# A nanobody against a Gemmatimonadaceae four helix bundle protein

The starting design, a 115-residue nanobody, sat across the helices of a four helix bundle protein from Gemmatimonadaceae, using its three complementarity-determining regions (CDRs) and part of its framework. All structures and binding effects here were predicted by computation, not measured in experiments.

Target sequence: MTHNPLSLKVVQRAFALSVDVHRMADQAQDAMARLSPGMRNQLLRAVNSIALNLAEGAGHASPAKTAAFCNTAIGSCNEVELQLRLARALNIVSADADLLIEDVIEVRKMTFGFRKHVLVKPERP

Starting design: QLQLVESGGGLVQAGGSMRLSCAASRNIATFQMGWHRQAPGKQRELVAKIMGETIRYADSVKGRFTISRDNTKNTVYLQMNSLKVEDTAVYYCAALDVSLLEYYWGQGTQVTVSS

Structure prediction before any mutation:
């Protein structure tokens, strides 16, 4: 059965995270360009990759392929967290970035749960 | 389309309380809802957001502000206690419709905290 990827909670949370990170990055774009060139592009690419990989994985019937997309999304979560912590440590962004760090940690946890759910359910013939 | 109308702002003395309301023109149960504020000469900043059971607060308001919603009234609230002069700002309601990938702002309501 095919489901709309946007109906999955983890996809919805990842999309909301992407919107929120984009807004923060726009507010900080001058500081990012000055203090850490290329950070904005790297961060936005990584956060978009979370939602995109989860949406693509949700569309597959194969548990192994879905899990592979989840693994990519988890790697992107790790990159986003590190980039946000770096931006915070460099004072490129305010303490409000800590909220986005909490969000990406939660999305990563949800992604692990989704991958586990897919891998423990047998694929039907 | 979604219309957001904030209300409840005004003048309050430091230490006081105030509740803001954001009335939505349609169902918002699945949306990420948030309150932002903009003080004169500053960038707009997130105050609080709610999506499903998850609630996040800016550090500057933790323990003093509470976001909530009543989906039967399509309304989001911000209860502001122990107000400080630095809370003075225009407060904006924001809504993210994750199903349609659309984002909406209200017109804002002024909150002024006098010492």
């Amino acid at each position: 059965m095919t489901h709309n990827p946007l109906s999955l909670k983890v996809v919805q949370r990842a999309f909301a995270l992407s919107v929120d990170v984009h807004r923060m990055a726009d507010q900080a774009q001058d500081a990012m360009a000055r203090l850490s060139p290329g950070m904005r592009n790297q961060l936005l690419r990584a956060v978009n990759s979370i939602a995109l990989n989860l949406a693509e994985g949700a569309g597959h019937a194969s548990p192994a392929k879905t899990a592979a997309f989840c693994n990519t999304a988890i790697g992107s979560c790790n990159e986003v967290e590190l980039q946000l912590r770096l931006a915070r440590a460099l004072n490129i962004v305010s303490a409000d970035a800590d909220l986005l760090i909490e969000d990406v940690i939660e999305v990563r946890k949800m992604t692990f749960g989704f991958r586990k759910h897919v891998l423990v359910k047998p694929e039907r013939p | 389309q979604l219309q957001l109308v904030e209300s409840g702002g005004g003048l309050v003395q430091a230490g006081g309380s105030m509740r803001l309301s954001c009335a939505a023109s349609r169902n918002i149960a699945t949306f990420q809802m948030g309150w932002h504020r903009q003080a004169p000469g500053k960038q707009r900043e997130l105050v609080a957001k709610i999506m499903g059971e998850t609630i996040r607060y800016a550090d500057s308001v933790k323990g003093r502000f509470t976001i909530s919603r009543d989906n039967t009234k399509n309304t989001v609230y911000l209860q502001m206690n122990s107000l400080k002069v630095e809370d003075t700002a225009v407060y904006y309601c924001a809504a993210l419709d994750v199903s349609l990938l659309e984002y909406y702002w209200g017109q804002g309501t002024q909150v002024t905290v006098s010492s």

Numbering is sequential along each chain, not by an antibody scheme, and every change refers to the binder.

The binder's CDR3 lay against target Gln12, Phe15, Ala16, Val19 and Arg23. In CDR2, Lys49 formed salt bridges with target Asp20 and Asp103, and Arg56 met an acidic patch around target Glu102. Gln32 in CDR1 hydrogen-bonded to target Asp20. Each design was built on the best so far, called the baseline, and compared with it.

## CDR2 and the acidic patch

The first design carried p.Arg56Lys/p.Leu96Phe/p.Val98Gln. Arg56 had formed salt bridges with target Glu102, Asp103 and Glu106; Leu96 had covered target Ala16 and Val19, and Val98 target Gln12 and Phe15. The set was predicted to be strongly deleterious. No reliable binding pose emerged, so disturbed nonpolar packing was only one possible cause.

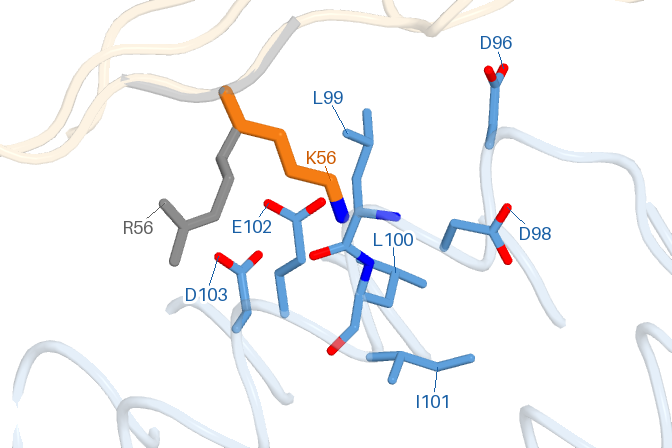
The p.Arg56Lys change laid onto the baseline pose near target Glu102 and Asp103, with the old side chain gray, the new one orange and target residues blue. Only one of the repeated predictions is pictured each time, with dashes for its possible hydrogen bonds; the description keeps to bonds found in a majority of the models.

Next came p.Thr54Glu/p.Arg56Leu/p.Tyr103Phe. Besides Arg56 at the acidic patch, it replaced Thr54, hydrogen-bonded to target Arg13 and Glu106, and Tyr103, resting on target Arg23. The predicted effect was strongly deleterious. The binder could not be placed with confidence, perhaps partly because target Glu106 repelled the new glutamate.

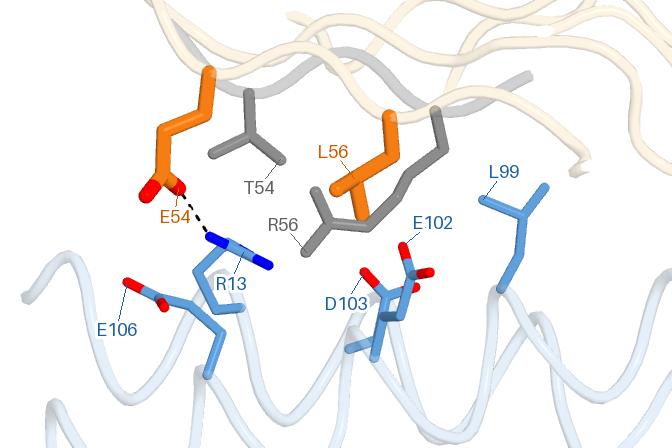
The p.Arg56Leu/p.Thr54Glu changes with target Arg13, Glu102, Asp103 and Glu106.

## CDR3 and the target's N-terminal helix

In p.Gly52Asp/p.Ser99Arg/p.Glu102Ala, the binder's Gly52 and Glu102 had lacked steady contacts, while Ser99 had grazed target Leu6. This design was predicted to be strongly beneficial and became the baseline. Asp52 formed a salt bridge with target Lys9, Arg99 brushed target Leu6 and Gln12, and Ala102 found no steady partner. The bridge may have helped, but its contribution was not isolated.

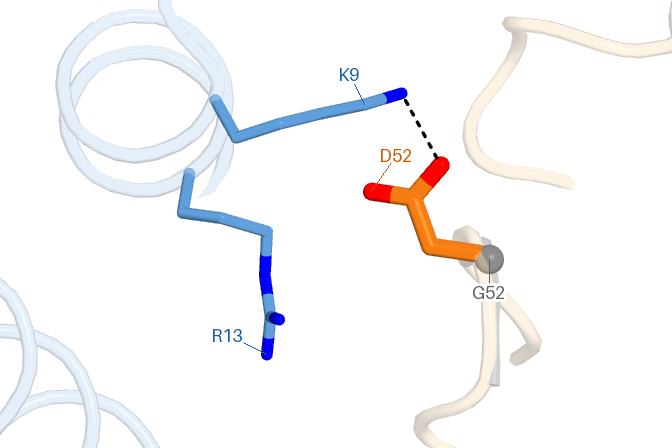
The p.Gly52Asp change beside target Lys9 and Arg13.

The changes p.Asp52Ser/p.Val98Pro/p.Tyr103Phe replaced that bridging aspartate, the valine on target Gln12 and Phe15, and the tyrosine on target Arg23. Together they were predicted to be highly deleterious, leaving no dependable pose. Proline restricts the backbone and might have distorted CDR3.

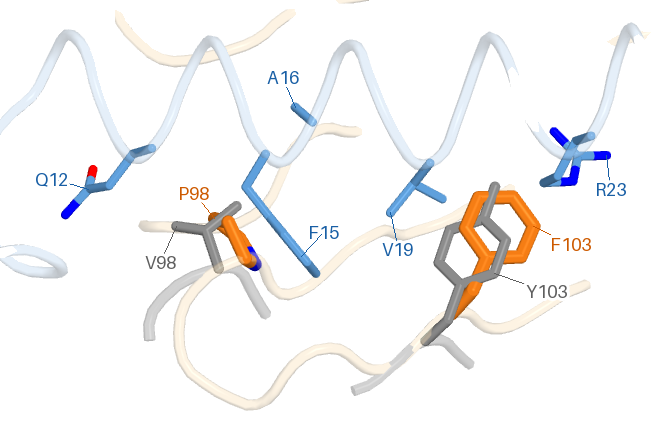
The p.Val98Pro/p.Tyr103Phe changes with target Gln12, Phe15, Val19 and Arg23.

A single change, p.Arg99Phe, replaced the arginine that had skimmed target Leu6 and Gln12. It was predicted to be beneficial and was kept. Phe99 packed against both residues, suggesting that an aromatic ring covered this surface better than a flexible, charged chain. Elsewhere, binder Val98 gained contact with target Ala16, Tyr103 with target Val19, and the Leu46 backbone hydrogen-bonded to target Asp96, while binder Leu101 left target Leu6.

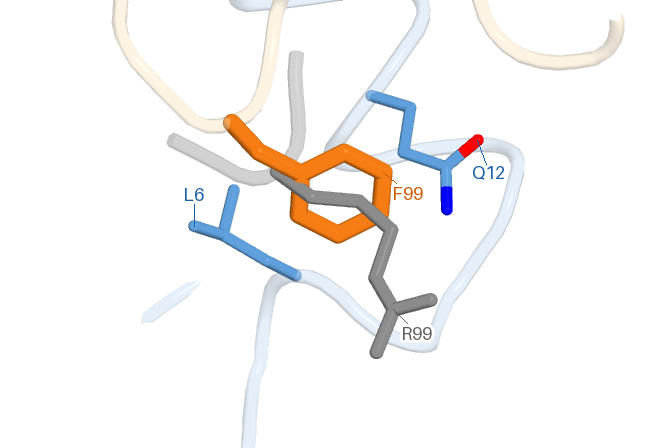
The p.Arg99Phe change beside target Leu6 and Gln12.

The following design was p.Thr54Glu/p.Val98Met/p.Tyr103Gln. Thr54 had bonded to target Arg13 and Glu106, Val98 had touched target Gln12 and Ala16, and Tyr103 had covered target Val19 and Arg23. A large deleterious effect was predicted. Without a credible pose, the added charge, longer side chain and lost ring all remained possible causes.

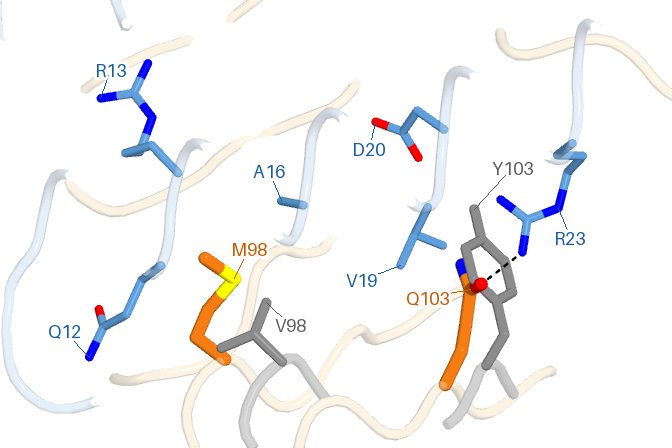
The p.Val98Met/p.Tyr103Gln changes with target Gln12, Ala16, Val19 and Arg23.

## CDR1 and CDR2 across the helices

With p.Met51Phe/p.Arg56Leu/p.Leu101Ser, the outgoing Met51 had lain on target Gln12, Arg13 and Ala16, and Leu101 on target Phe15. Arg56 had bridged the acidic patch, but close to the positive charge of target Arg13. The combination was predicted to be beneficial and became the baseline. Phe51 kept the methionine's partners, Leu56 lay against target Leu99, Glu102 and Asp103, and Ser101 only grazed target Phe15. Binder Gln43, Glu45 and Lys49 gained packing, while Thr54 lost target Glu106 and Val98 lost target Ala16. Exposed salt bridges compete with water, so nonpolar packing and relief from repulsion may have outweighed their loss.

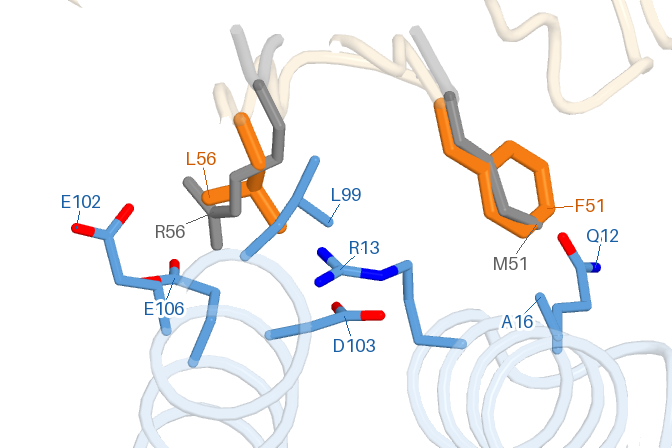
The p.Arg56Leu/p.Met51Phe changes with target Arg13, Ala16, Leu99 and Glu102.

Then p.Gln32Leu/p.Ala58Val/p.Tyr103Asp was tried. Gln32 had hydrogen-bonded to target Asp20, Ala58 had brushed target Ala95 and Leu99, and Tyr103 had covered target Val19 and Arg23. The predicted result was strongly deleterious, with no trustworthy pose. Leucine's side chain cannot donate a hydrogen bond, which may have contributed alongside loss of the tyrosine ring.

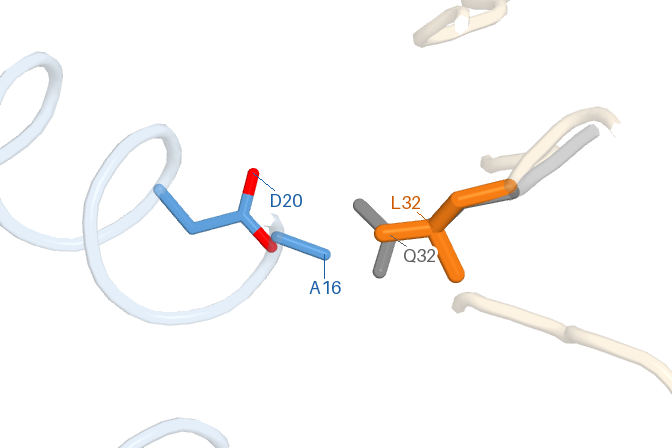
The p.Gln32Leu change laid onto the baseline pose near target Ala16 and Asp20.

In p.Phe51Arg/p.Asp52Ala/p.Ser101Asn, Phe51 had covered target Gln12, Arg13 and Ala16, Asp52 had paired with target Lys9, and Ser101 had skimmed target Phe15. The design was predicted to be highly deleterious. Its placement was uncertain, though an arginine beside target Arg13 would plausibly be repelled.

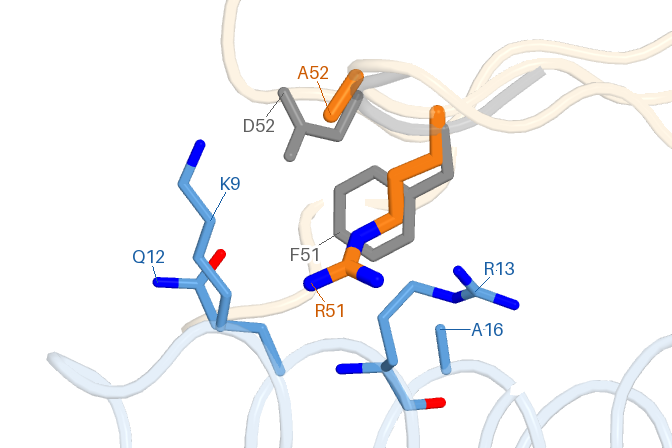
The p.Phe51Arg/p.Asp52Ala changes laid onto the baseline pose near target Lys9, Gln12, Arg13 and Ala16.

The set p.Phe31Met/p.Asp52Gly/p.Thr54Ser replaced a phenylalanine without steady contacts, the aspartate paired with target Lys9, and the threonine bonded to target Arg13. It was predicted to be beneficial and was carried forward. Ser54 hydrogen-bonded to both target Arg13 and Glu106, while Met31 and Gly52 made no lasting contact. The smaller serine may have fitted better, and the bridge to target Lys9 appeared dispensable here.

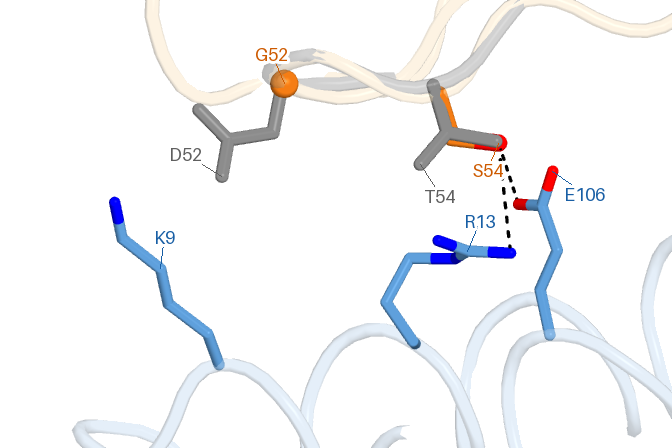
The p.Thr54Ser/p.Asp52Gly changes with target Lys9, Arg13 and Glu106.

Another design combined p.Ala58Phe/p.Ser101Arg/p.Tyr103Trp. Ala58 had lightly touched target Asp96 and Leu99, and Ser101 target Phe15, while Tyr103 had rested on target Val19 and Arg23. These changes were predicted to be strongly deleterious. All added bulk, so crowding was possible, but no reliable pose was available to show it.

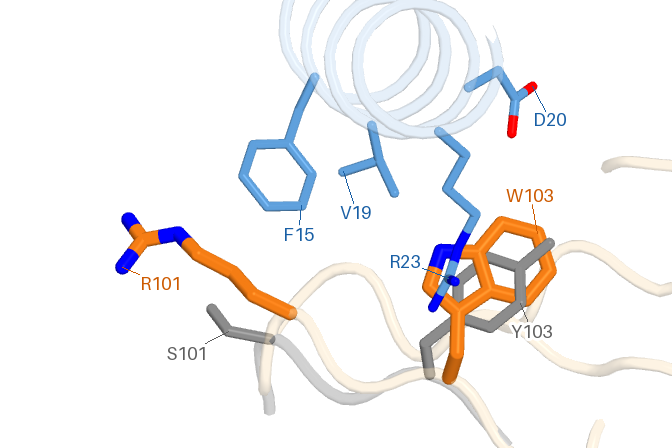
The p.Tyr103Trp/p.Ser101Arg changes with target Phe15, Val19 and Arg23.

Before p.Ser54Asp/p.Leu56Met/p.Val98Leu, Ser54 had linked target Arg13 and Glu106, Leu56 had covered target Leu99, Glu102 and Asp103, and Val98 had met target Gln12 and Phe15. The predicted effect was deleterious. Asp54 formed salt bridges with target Lys9 and Arg13, Met56 also reached target Glu106, and Leu98 also reached target Leu6. However, position 54 lost its bond to target Glu106, and binder Phe99 lost target Gln12. The new contacts apparently did not repay what they displaced.

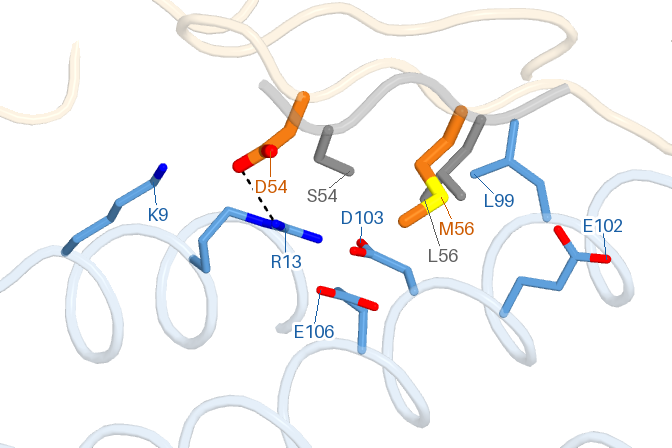
The p.Leu56Met/p.Ser54Asp changes with target Lys9, Arg13, Leu99 and Glu106.

## Around target Ala16 and Asp20

In p.Gln32Ser/p.Phe51Leu/p.Tyr57Phe, Gln32 had bonded to target Asp20, Phe51 had covered target Gln12, Arg13 and Ala16, and Tyr57 had grazed target Leu99 and Glu102. A strongly deleterious outcome was predicted. Ser32 only brushed target Ala16, Leu51 kept only target Arg13, and Phe57 skimmed target Leu99; binder Ser54 also lost its bond to target Glu106. The smaller side chains at 32 and 51 probably could not span the same gaps.

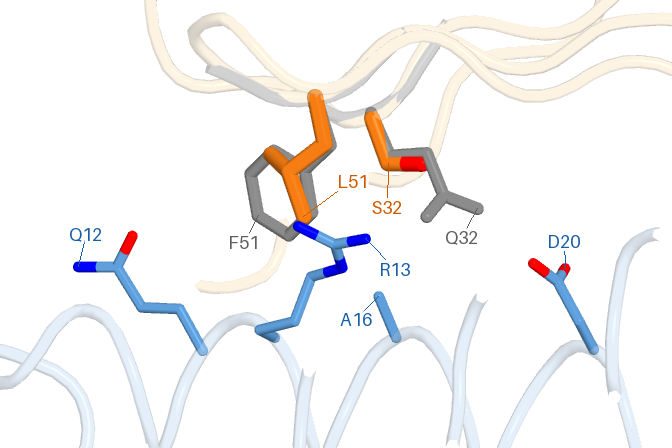
The p.Phe51Leu/p.Gln32Ser changes with target Gln12, Arg13, Ala16 and Asp20.

On its own, p.Gln32Met replaced the glutamine hydrogen-bonded to target Asp20. It was predicted to be strongly deleterious, and the binder no longer had a well-defined pose. Methionine has similar length but no side-chain donor, which suggested that the amide mattered beyond filling space.

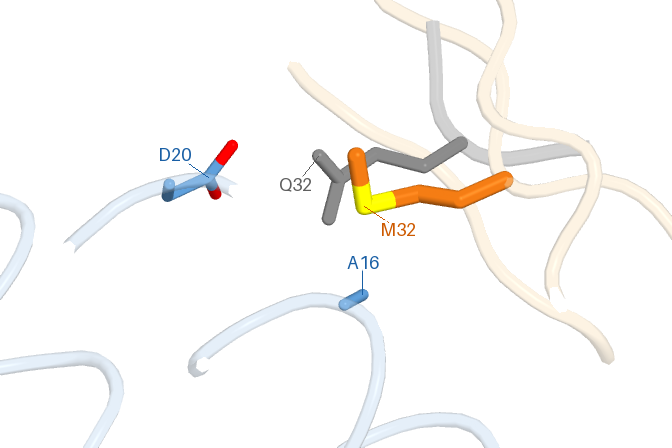
The p.Gln32Met change beside target Ala16 and Asp20.

The changes p.Phe51Tyr/p.Ser54Glu/p.Ala58Ile altered the ring on target Gln12, Arg13 and Ala16, the serine between target Arg13 and Glu106, and the alanine grazing target Asp96 and Leu99. They were predicted to be highly deleterious, with no convincing pose. Every design containing binder Glu54 fared this way, consistent with repulsion from target Glu106, although it never came alone.

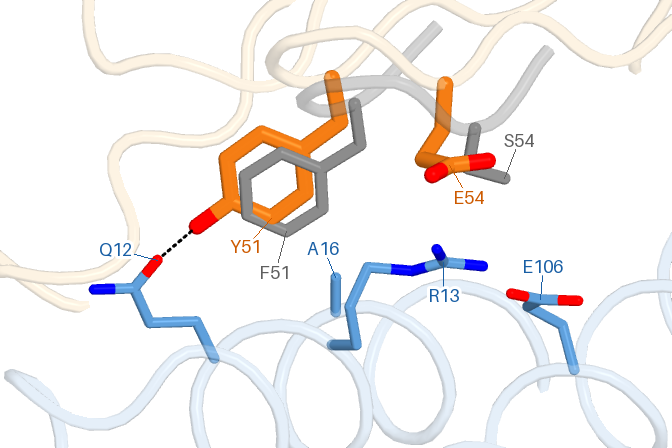
The p.Phe51Tyr/p.Ser54Glu changes with target Gln12, Arg13, Ala16 and Glu106.

## The flanks at target Glu106 and Arg23

In p.Thr30Asp/p.Ser54Thr/p.Leu56Arg, Thr30 had lacked a steady partner, Ser54 had bonded to target Arg13 and Glu106, and Leu56 had lain on target Leu99, Glu102 and Asp103. The design was predicted to be deleterious. Asp30 made no steady contact, Thr54 kept the hydrogen bonds, and Arg56 regained its salt bridges but again approached target Arg13. Binder Gln43, Glu45 and Lys49 lost packing, suggesting that the bridges came at a cost elsewhere.

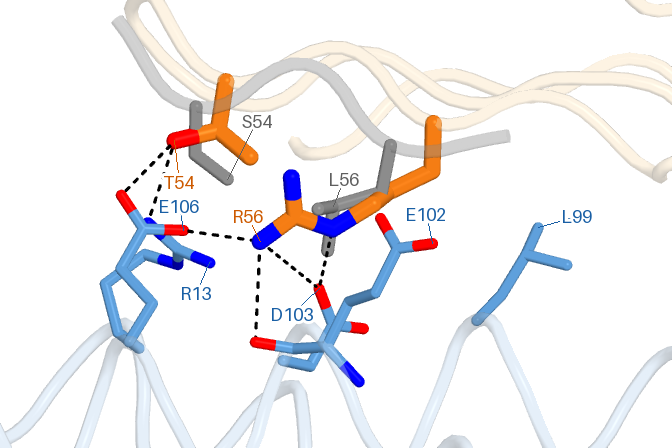
The p.Leu56Arg/p.Ser54Thr changes with target Arg13, Glu102, Asp103 and Glu106.

Next was p.Tyr57Arg/p.Ser101Thr/p.Tyr103Trp. Tyr57 had brushed target Leu99 and Glu102, Ser101 had skimmed target Phe15, and Tyr103 had covered target Val19 and Arg23. The predicted effect was strongly deleterious. No dependable pose remained, so contacts could not explain the result.

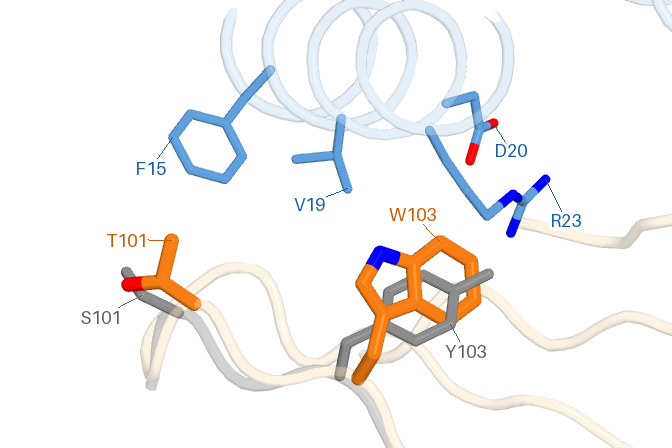
The p.Tyr103Trp/p.Ser101Thr changes with target Phe15, Val19 and Arg23.

The combination p.Ser54Trp/p.Leu56Ser/p.Tyr103His replaced the serine bonded to target Arg13 and Glu106, the leucine on target Leu99, Glu102 and Asp103, and the tyrosine on target Val19 and Arg23. It was predicted to be highly deleterious. Trp54 touched the same partners without hydrogen bonds, Ser56 reached only target Leu99, and His103 hydrogen-bonded to target Arg23 but left target Val19. Both polar and packing losses probably contributed.

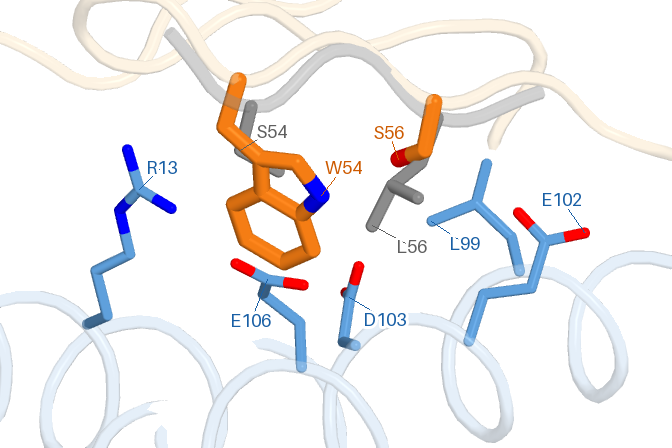
The p.Leu56Ser/p.Ser54Trp changes with target Arg13, Leu99 and Glu106.

With p.Ser54Thr/p.Leu56Arg/p.Ser101Arg, the same CDR2 serine and leucine at the acidic patch were replaced, along with the serine grazing target Phe15. A large deleterious effect was predicted. Thr54 and Arg56 made the same contacts as in the p.Thr30Asp design, and Arg101 lay against target Phe15, but binder Glu45, Lys49 and Asp59 lost packing. The contacts did not clearly explain why this design fell further.

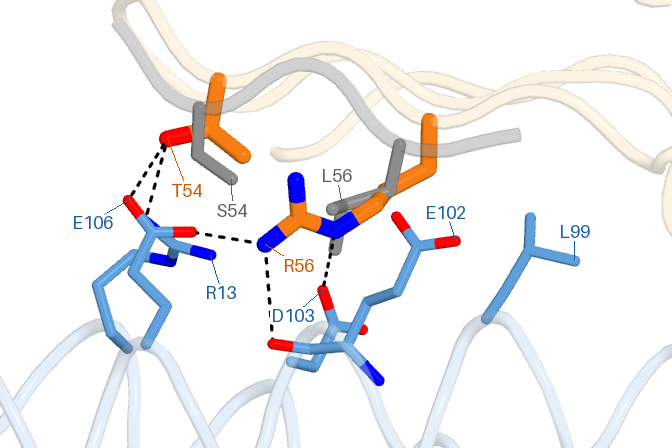
The p.Leu56Arg/p.Ser54Thr changes amid target Arg13, Leu99, Glu102 and Glu106.

## The whole interface

The best design was the baseline established by p.Phe31Met/p.Asp52Gly/p.Thr54Ser. Relative to the start it carried p.Phe31Met/p.Met51Phe/p.Thr54Ser/p.Arg56Leu/p.Ser99Phe/p.Leu101Ser/p.Glu102Ala, together predicted to be strongly beneficial, and its interface was modelled with confidence.

Final design: QLQLVESGGGLVQAGGSMRLSCAASRNIATMQMGWHRQAPGKQRELVAKIFGESILYADSVKGRFTISRDNTKNTVYLQMNSLKVEDTAVYYCAALDVFLSAYYWGQGTQVTVSS

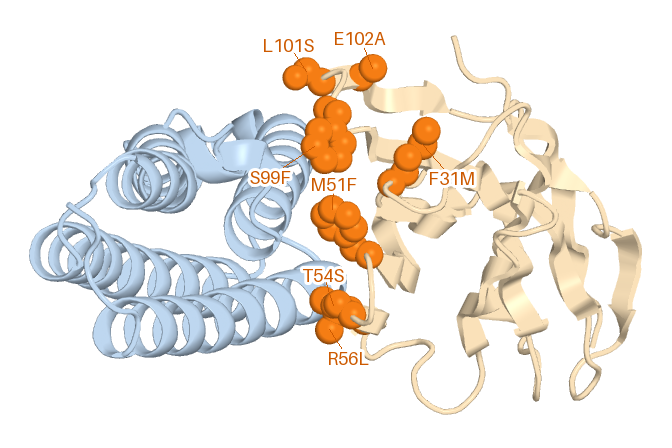
The final complex, with the target pale blue, the binder pale orange and side chains that differ from the start as orange spheres.

The predictions favored nonpolar packing along the target's helices, held by well-placed polar groups. Single changes gave the clearest evidence: a glutamine amide at binder position 32 for target Asp20, and phenylalanine at 99 for target Leu6 and Gln12. Combined changes supported binder Phe51 over target Gln12, Arg13 and Ala16, a small hydroxyl side chain at 54 between target Arg13 and Glu106, and leucine at 56 against target Leu99 and the acidic patch.

Every baseline also retained binder Lys49, whose charge suited target Asp20 and Asp103, and binder Leu96, Val98 and Tyr103 along the helix from target Gln12 to Arg23. All designs replacing any of those CDR3 residues were predicted to be deleterious, though always with other changes present.

The predictions argued against losing the amide at binder position 32 and, less directly, against acidic or bulky residues at 54 and a return to arginine at 56. Even on this highly charged target, extra salt bridges did not reliably improve predicted binding.